Engineer: What surface does this nanobody cover?

Analyst: A patch of strands, short helices and loops, mixing charged and aromatic side chains, on a YkgJ family cysteine cluster protein from a Candidatus Pacearchaeota archaeon. Every structure and binding effect here is computed, not measured.

Engineer: The target sequence is MVKKTCKGCGAKCCRYIATEIDKPESKKDYQDIVWYLLHENVWIFIEEGKWYIQFNTDCKKLDENSKCSIYEKRPKICRDLDIESCERYGDGEAYDFLFKEPEEFIDYLKKKGKDTENLEIK

The starting binder is QVQLVESGGGLVQPRGSLRLSCAASGFISEIQLMSWYRQAPGKEREMVSTIRIPGGYTNYSDSVKGRFTISRDNAKNTVYLHMNSLKPEDTAVYYCNAYSLTSSPWGQGTQVTVSS

A model of the two together, with the target as the first chain:
């Protein structure tokens, strides 16, 4: 995949996948989070105490107009959450904390009083 | 495996309000969606509302949009259905469903009765 184009910002639910990960507690866990965040299109977020990894990647079945090309044959998960009518829950960003870069996660750990000496990049 | 327990059903007057709860336990880290469905006597089970657990996107059936609100407490692994402006046609058994990578379990259901 060389390039992605998104016009109009529709179909937001079809532009990422995410799953819960264990809360990082050890120095090895922190290093793993830094390693994930060194990759393009990978985010880590915290939502009401739970940690998630998010991969920002478009569904292969989105067409150039941000419509599903297999709409009538969508998997159950897609049928249950209609991308054209879905709304974001709550008044703002869904996450309490969002990390897009290693530095953001390192700053978060510093504010929590964690030793980050072995995590600095650059 | 995921286990779901609904609560909060009951008898309510028209235009009244009710809050249903669905608590999830077990292998909950793989849950992608939590949904409310309902089934009235002699009718097929129908979707009422769904929330995407990572990211919090929601959807509603046309029949409840504007009257019902799905919400969650992610720390308690609980999803709520806030039902307002209740009508006799909302009378049904309400079921919680979770969609996970390994299963799609259902709760046992909770009865909501709106008096006519």
């Amino acid at each position: 995949m060389v390039k992605k184009t998104c016009k109009g910002c529709g179909a937001k639910c079809c532009r990422y996948i995410a799953t819960e990960i264990d809360k990082p507690e050890s120095k090895k866990d922190y290093q793993d989070i830094v390693w994930y965040l060194l990759h393009e299109n990978v985010w880590i977020f915290i939502e009401e105490g739970k940690w998630y990894i998010q991969f920002n990647t478009d569904c292969k079945k989105l067409d150039e107009n941000s419509k599903c090309s297999i709409y009538e044959k969508r998997p159950k998960i897609c049928r249950d959450l209609d991308i054209e009518s879905c709304e974001r829950y709550g008044d703002g960003e869904a996450y309490d904390f969002l990390f897009k870069e290693p530095e953001e996660f390192i700053d978060y750990l510093k504010k929590k009083g964690k030793d980050t000496e072995n995590l600095e990049i650059k | 495996q995921v286990q779901l327990v609904e609560s909060g059903g009951g008898l309510v007057q028209p235009r009244g309000s009710l809050r249903l709860s669905c608590a999830a336990s077990g292998f909950i880290s793989e849950i992608q969606l939590m949904s409310w469905y309902r089934q009235a006597p002699g009718k097929e089970r129908e979707m009422v509302s769904t929330i995407r657990i990572p990211g919090g996107y929601t959807n509603y059936s046309d029949s409840v949009k504007g009257r019902f609100t799905i919400s969650r407490d992610n720390a308690k692994n609980t999803v709520y259905l806030h039902m307002n402006s209740l009508k006799p046609e909302d009378t049904a058994v309400y079921y919680c469903n979770a969609y996970s990578l390994t299963s799609s379990p259902w709760g046992q259901g909770t009865q909501v009765t709106v008096s006519s």

Numbering runs sequentially along each chain, with no antibody scheme. Binder Arg52, in CDR2, hydrogen-bonds to target Cys13 and Tyr16 and rests against Leu81. Would Arg52Met strengthen the grip?

Analyst: No, the predicted grip is far weaker, with no reliable pose. Methionine is long but uncharged and cannot donate those hydrogen bonds, which probably matters here.

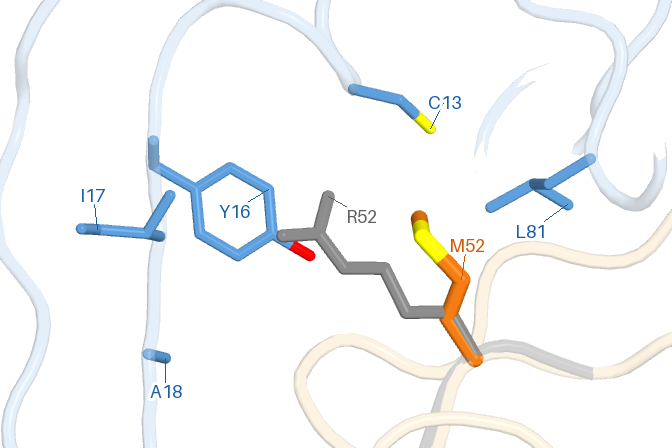
Arg52Met overlaid on the earlier pose near target Cys13, Tyr16 and Leu81, with the old side chain gray, the new one orange and target residues blue. Dashes in these pictures mark polar contacts in a single prediction; the text follows the consensus of the predictions, so the two can differ.

Engineer: Could Arg52Lys, at that same site, give a tighter hold?

Analyst: Yes, the modelled hold is tighter, making this the best design so far. Lysine keeps the bonds to the backbone of target Cys13 and Tyr16, and still touches Leu81. Its smaller charged tip may fit more easily.

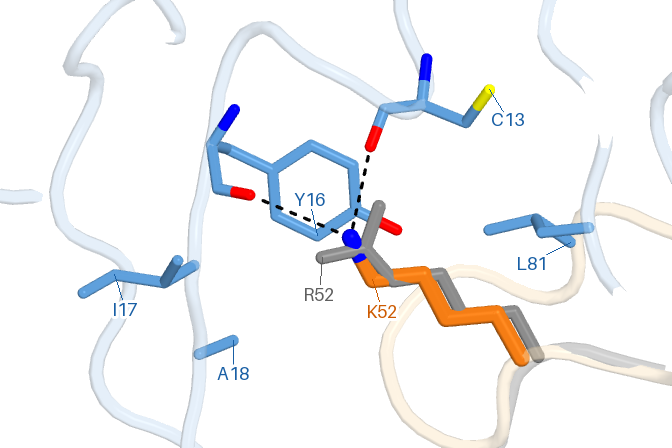
Arg52Lys with target Cys13, Tyr16 and Leu81.

Engineer: Take Ile28Thr/Glu30Ser/Leu33Ala/Ser104Asn. In CDR1, Leu33 lies against target Ile77 and Leu81, while Ile28 grazes Glu20 and Lys50. The other two make no lasting contact. Would this variant bind less well?

Analyst: No, it is predicted to bind better, and all four replacements carry forward. Ala33 keeps target Ile77, and binder Tyr37 and Tyr57 gain packing against target Asp80 and Leu81. A smaller residue 33 may let them settle closer, but no replacement is isolated.

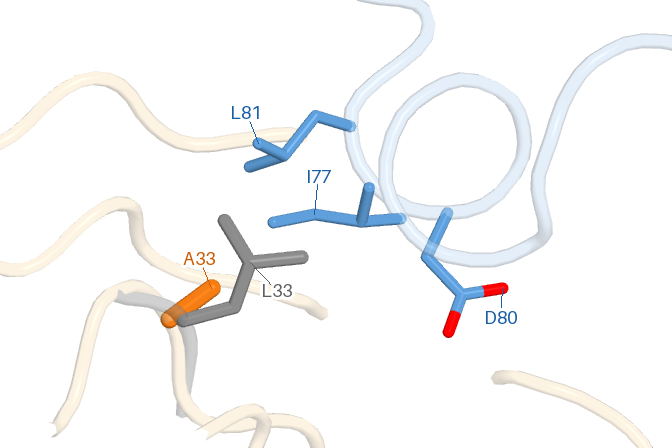
Leu33Ala with target Ile77, Asp80 and Leu81.

Engineer: Thr58, in CDR2, has no stable target contact. Would Thr58Val strengthen binding?

Analyst: No, predicted binding stays roughly where it was, so Thr58 remains. Valine meets target Glu87 and Tyr89 and forms a backbone hydrogen bond with Glu87, while binder Tyr57 leaves target Leu81. New contacts need not bring a net gain.

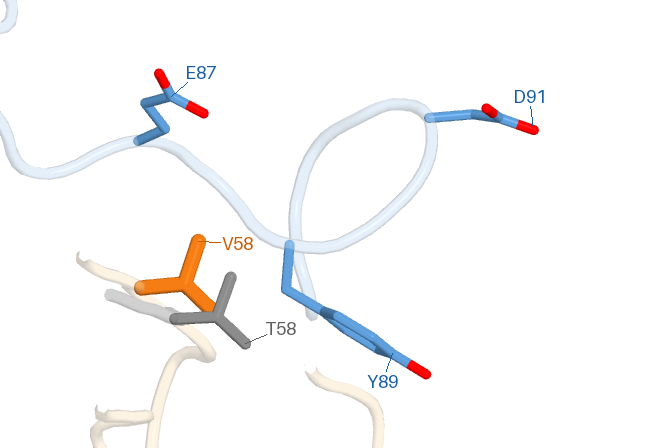
Thr58Val with target Glu87 and Tyr89.

Engineer: Binder Lys52 now rests mainly on target Leu81. Could Lys52His tighten the hold?

Analyst: No, the computed hold is much looser, and no dependable pose emerges. Histidine is shorter, stiffer and mostly neutral. Together with methionine, it suggests this site wants both reach and positive charge.

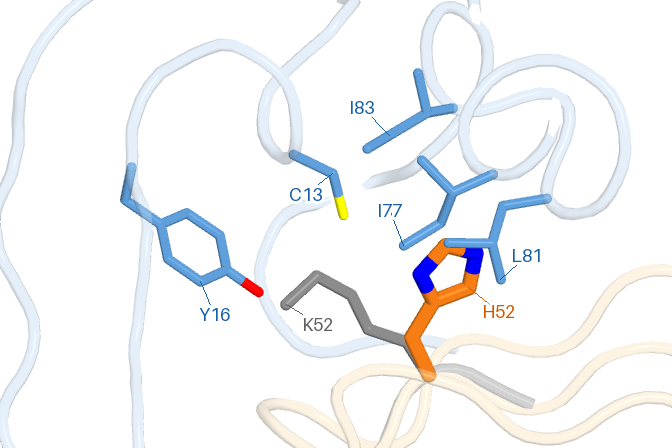
Lys52His overlaid on the earlier pose near target Cys13, Tyr16 and Leu81.

Engineer: Thr50, in CDR2, touches target Asp80 and Leu81. Would Thr50Ser bind less well than the best design so far?

Analyst: No, it is expected to bind better, and it is kept. Serine hydrogen-bonds to the backbone of target Asp80, and binder Ser35 gains a bond to that aspartate too. Losing a methyl group probably makes room for this polar network.

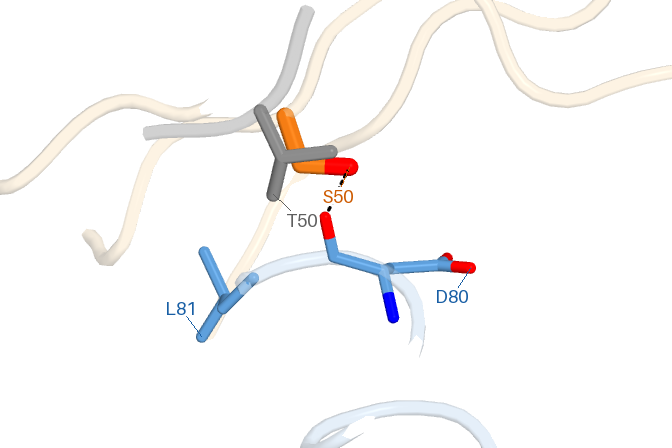
Thr50Ser with target Asp80 and Leu81.

Engineer: The backbone of Gly55, in CDR2, hydrogen-bonds to target Glu47, Arg88 and Tyr89. Would Gly55Arg improve the grip?

Analyst: No, it greatly weakens the predicted grip, leaving no trustworthy pose. With the loop as it stands, a large side chain may disturb that close backbone approach.

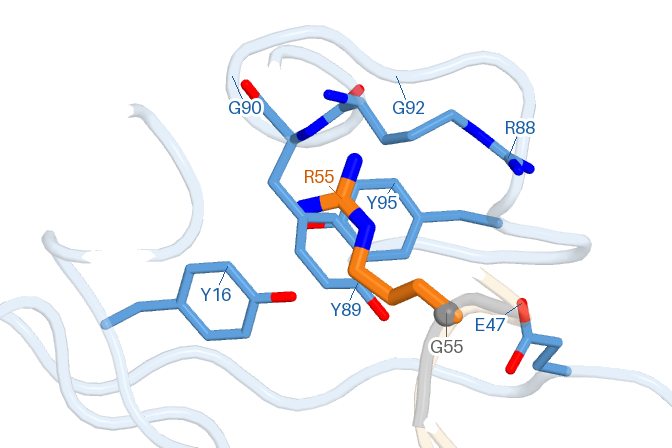
Gly55Arg overlaid on the earlier pose near target Glu47, Arg88 and Tyr89.

Engineer: Consider Thr28Ile/Ser35Gln/Pro54Ala/Tyr57Ser. Thr28 brushes target Glu20, Ser35 bonds to Asp80, Pro54 sits against Ala18 and Tyr52, and Tyr57 against Cys86 and Arg88. Could this hold more tightly?

Analyst: No, the modelled hold is far looser, without a credible pose. Removing two rings from CDR2 may cost packing, and glutamine may crowd target Asp80, but the effects cannot be separated.

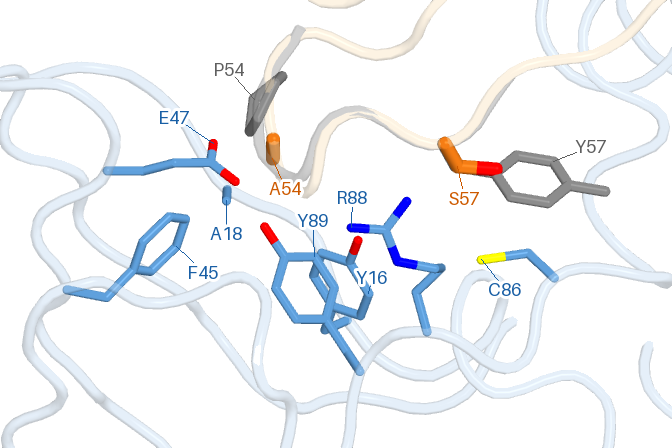
Pro54Ala and Tyr57Ser overlaid on the earlier pose near target Ala18, Cys86 and Arg88.

Engineer: Ser50 bonds to target Asp80, and Pro54 contacts Ala18 and Tyr52. Would Ser50Thr/Pro54Val bind less well?

Analyst: Yes, less well in the prediction. Valine adds contact with target Phe45, but binder residues 35 and 50 lose their hydrogen bonds to target Asp80. Undoing the earlier serine gain could explain this, so valine's own effect is unclear.

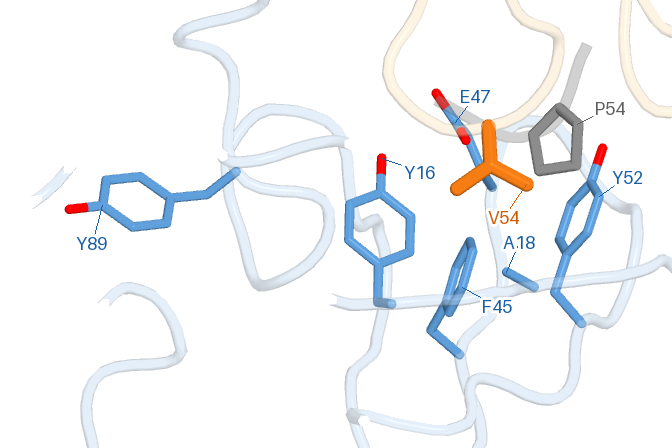
Pro54Val with target Ala18, Phe45 and Tyr52.

Engineer: Take Ser29Gly/Ser35Asn/Gly56Ala/Tyr57Phe. Ser29 touches target Glu20, Ser35 bonds to Asp80, Gly56 skims Glu47 and Arg88, and Tyr57 lies on Cys86 and Arg88. Would this strengthen binding?

Analyst: No, computed binding is much weaker, and the pose is uncertain. Crowding beside target Asp80, a stiffer CDR2 or the missing tyrosine hydroxyl could each contribute.

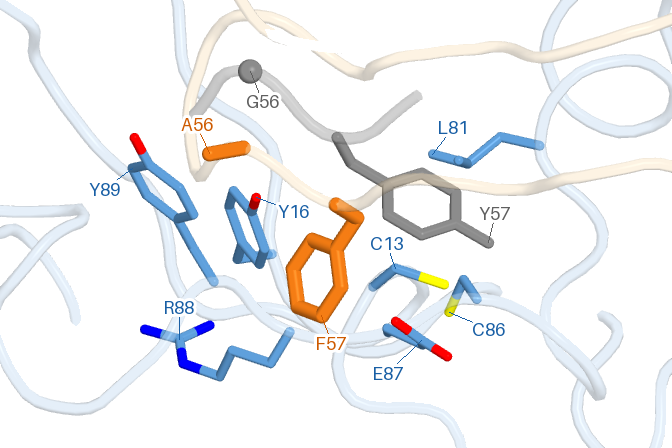
Tyr57Phe and Gly56Ala with target Cys86, Arg88 and Tyr89.

Engineer: Could Gly56His alone, where glycine only skims target Glu47 and Arg88, give a tighter hold?

Analyst: No, the predicted hold is far looser. Histidine bonds to target Glu47 and touches Tyr89 and Ala94, but binder Gly55 loses its bond to target Glu47, Lys52 its bond to Tyr16, and Tyr57 its contact with Cys86. The new contacts seem to shift the loop at its neighbours' expense.

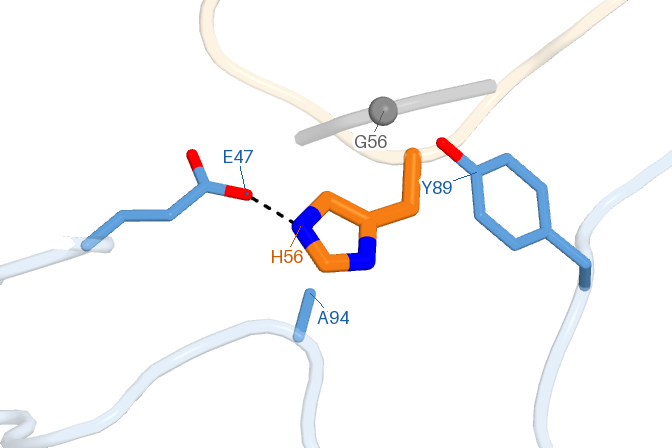
Gly56His near target Glu47, Tyr89 and Ala94, with the old binder overlaid on the new pose.

Engineer: Consider Ser50Leu/Asn59His/Asn97Asp/Tyr99Leu. Ser50 and Asn59 bond to the backbone of target Asp80. In CDR3, Asn97 bonds to target Lys76 and Tyr99 rests on Ile77. Would this bind less well?

Analyst: Yes, far less well by prediction, with no convincing pose. Leucine at 50 puts bulk where a small hydroxyl fits, a plausible cause, though the other replacements also alter contacts with this helical stretch.

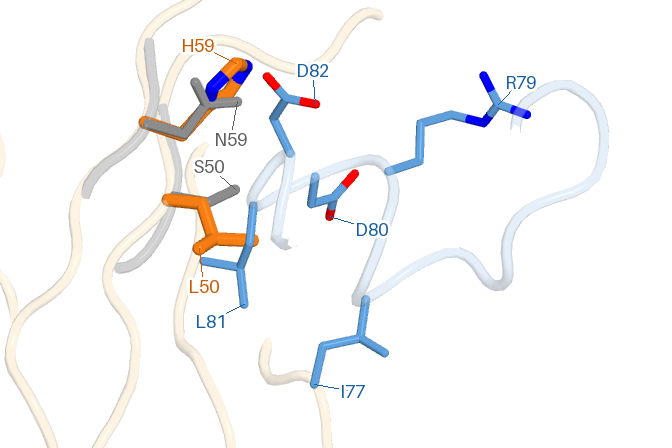
Asn59His and Ser50Leu overlaid on the earlier pose near target Asp80 and Leu81.

Engineer: Both glycines, 55 and 56, lie beside target Glu47 and Arg88, with Gly55 also bonding to Tyr89. Would Gly55Arg/Gly56His strengthen the grip?

Analyst: Yes, it strengthens predicted binding and becomes the best design so far, although each replacement alone is strongly unfavorable. Arg55 lies among target Tyr16, Phe45, Tyr89 and Tyr95, hydrogen-bonding to Tyr95 and the Arg88 backbone. His56 now uses its backbone to bond to target Glu47 and Arg88. Aromatic rings suit arginine's flat, charged end, and the pair may allow a loop shape that neither supports alone.

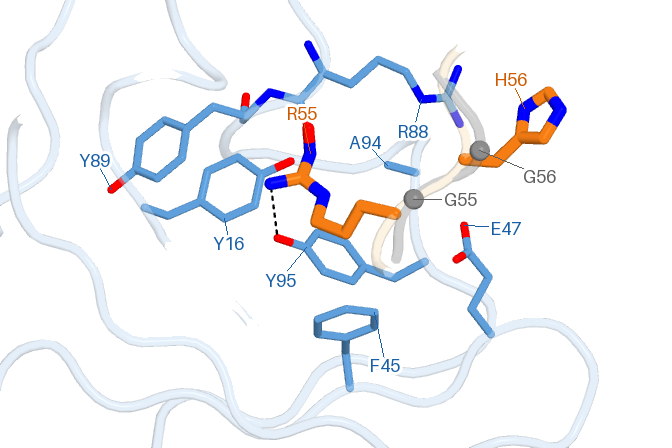
Gly55Arg and Gly56His with target Tyr16, Phe45, Glu47, Arg88, Tyr89 and Tyr95.

Engineer: Take Gln32Asn/Tyr57Arg/Leu101Phe/Asn104Ser. Gln32 bonds to the backbone of target Ala18, Tyr57 covers Cys86 and Arg88, and Leu101 and Asn104 graze Thr19 and Lys76 respectively. Could this tighten the hold?

Analyst: No, the modelled hold is much looser. The shorter Asn32 loses its bond, and Arg57 shifts to target Cys13, Leu81 and Asp82. Phe101 gains packing on target Thr19, while Ser104 makes no lasting contact. The losses at 32 and 57 are likely causes, though neither is isolated.

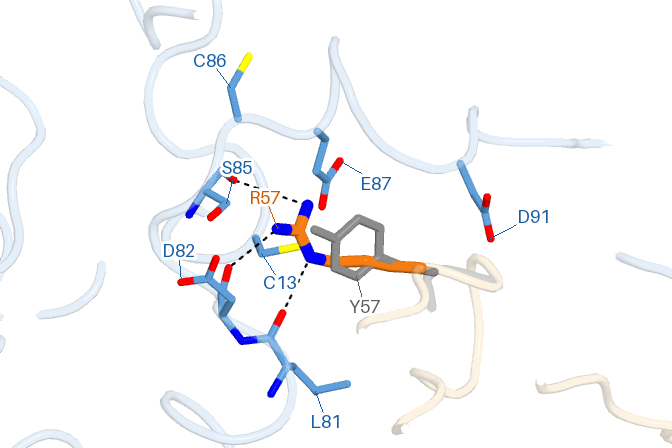
Tyr57Arg with target Cys13, Leu81, Asp82 and Cys86.

Engineer: Consider Ser29His/Ala33Ile/Ser35Arg/Lys52Ile. The first three touch target Glu20, Ile77 and Asp80 respectively, while Lys52 bonds to Tyr16 amid Cys13, Leu81 and Ile83. Would this bind less well?

Analyst: Yes, it is expected to bind far less well, and the pose is unreliable. Three small residues grow, and position 52 loses its charge. Crowding and that loss could both matter.

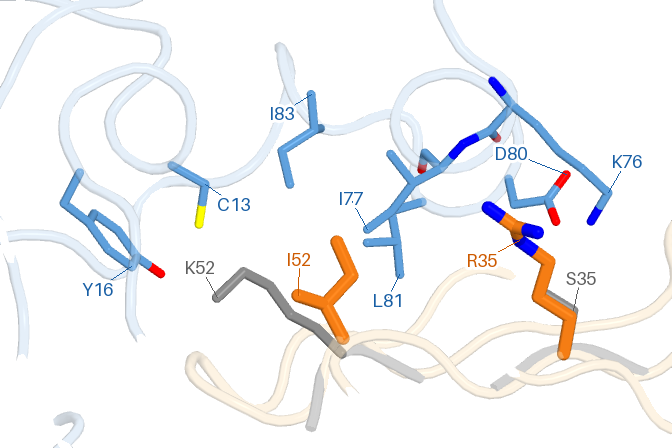
Lys52Ile and Ser35Arg overlaid on the earlier pose near target Tyr16, Asp80 and Leu81.

Engineer: Leu101, in CDR3, only brushes target Thr19. Would Leu101Val strengthen binding?

Analyst: No, computed binding is about the same, so leucine stays. Valine makes no lasting contact, suggesting this edge contributes little.

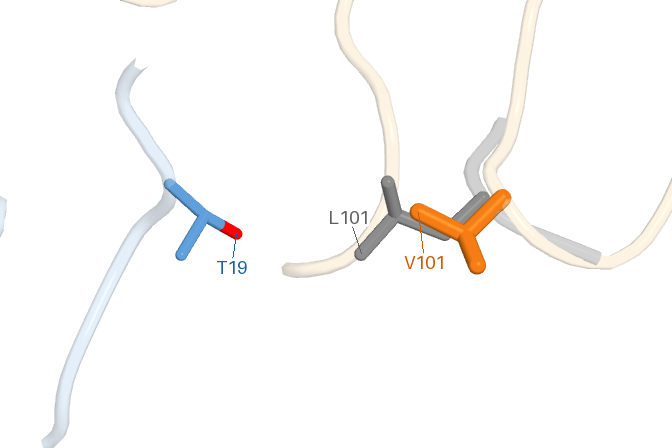
Leu101Val with target Thr19.

Engineer: Arg55 sits among the target's aromatic rings, and Tyr57 against target Cys86 and Arg88. Could Arg55Val/Tyr57Glu give a tighter hold?

Analyst: No, the predicted hold is far looser, with no dependable pose. Valine lacks arginine's reach and side-chain hydrogen bonds, while glutamate lacks tyrosine's broad face. Either loss might be responsible.

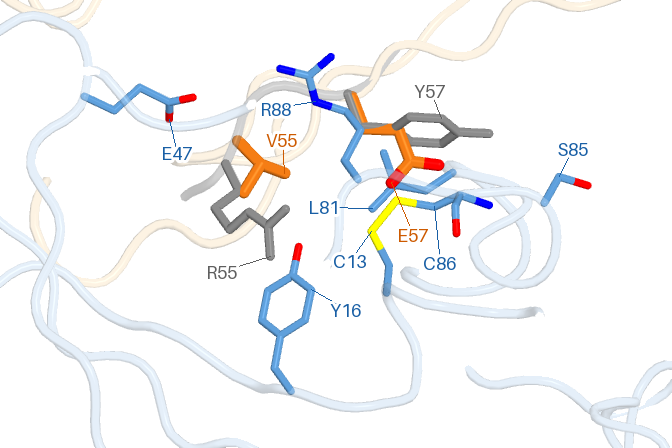
Arg55Val and Tyr57Glu overlaid on the earlier pose near target Tyr16, Cys86 and Arg88.

Engineer: Asn59 bonds to the backbone of target Asp80 and touches Leu81, and Tyr99 rests on Ile77. Would Asn59Gln/Tyr99Leu bind less well?

Analyst: Yes, much less well in the prediction, again without a credible pose. Glutamine may overshoot the hydrogen bond, or leucine may cover target Ile77 poorly. Neither is tested alone.

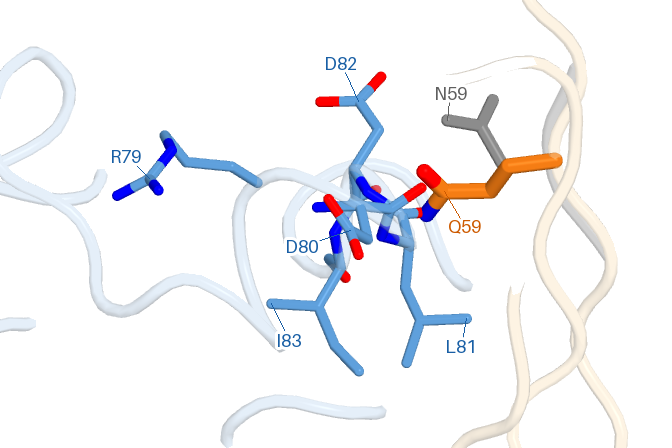
Asn59Gln overlaid on the earlier pose near target Asp80 and Leu81.

Engineer: Which design is best overall?

Analyst: The one carrying Ile28Thr/Glu30Ser/Leu33Ala/Thr50Ser/Arg52Lys/Gly55Arg/Gly56His/Ser104Asn. It is predicted to bind far better than the start, with a confidently modelled interface.

Its sequence is QVQLVESGGGLVQPRGSLRLSCAASGFTSSIQAMSWYRQAPGKEREMVSSIKIPRHYTNYSDSVKGRFTISRDNAKNTVYLHMNSLKPEDTAVYYCNAYSLTSNPWGQGTQVTVSS

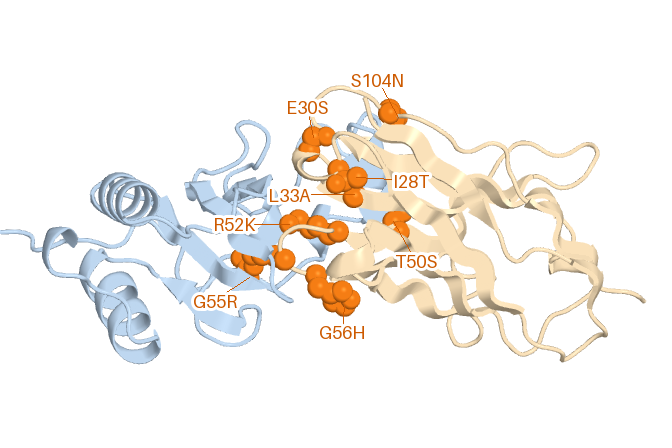
The whole final complex, with the target pale blue, the binder pale orange and side chains that differ from the start as orange spheres.

Engineer: What does this target want from a binder?

Analyst: The predictions favor an interface centred on CDR2. Position 52 needs a long, positive side chain near target Tyr16, preferably lysine. Arg55 suits the aromatic cluster, but only together with His56. Around target Asp80, small polar groups are favored: Ser50, alongside Ser35 and Asn59, with framework Tyr37 adding a hydrogen bond.

The favored design also keeps binder Pro54 against target Ala18 and Tyr52, Tyr57 against Cys86 and Arg88, Ala33 and Tyr99 against Ile77, and Gln32 bonded to Ala18. Framework Arg72 pairs with target Glu47 and Glu48. Support for these is less direct, since none is changed alone.

The predictions argue against losing the charge at 52, replacing just one of the glycines at 55 and 56, and, less certainly, adding bulk near target Asp80 or replacing binder Tyr57. Valine at 58 or 101 makes little predicted difference.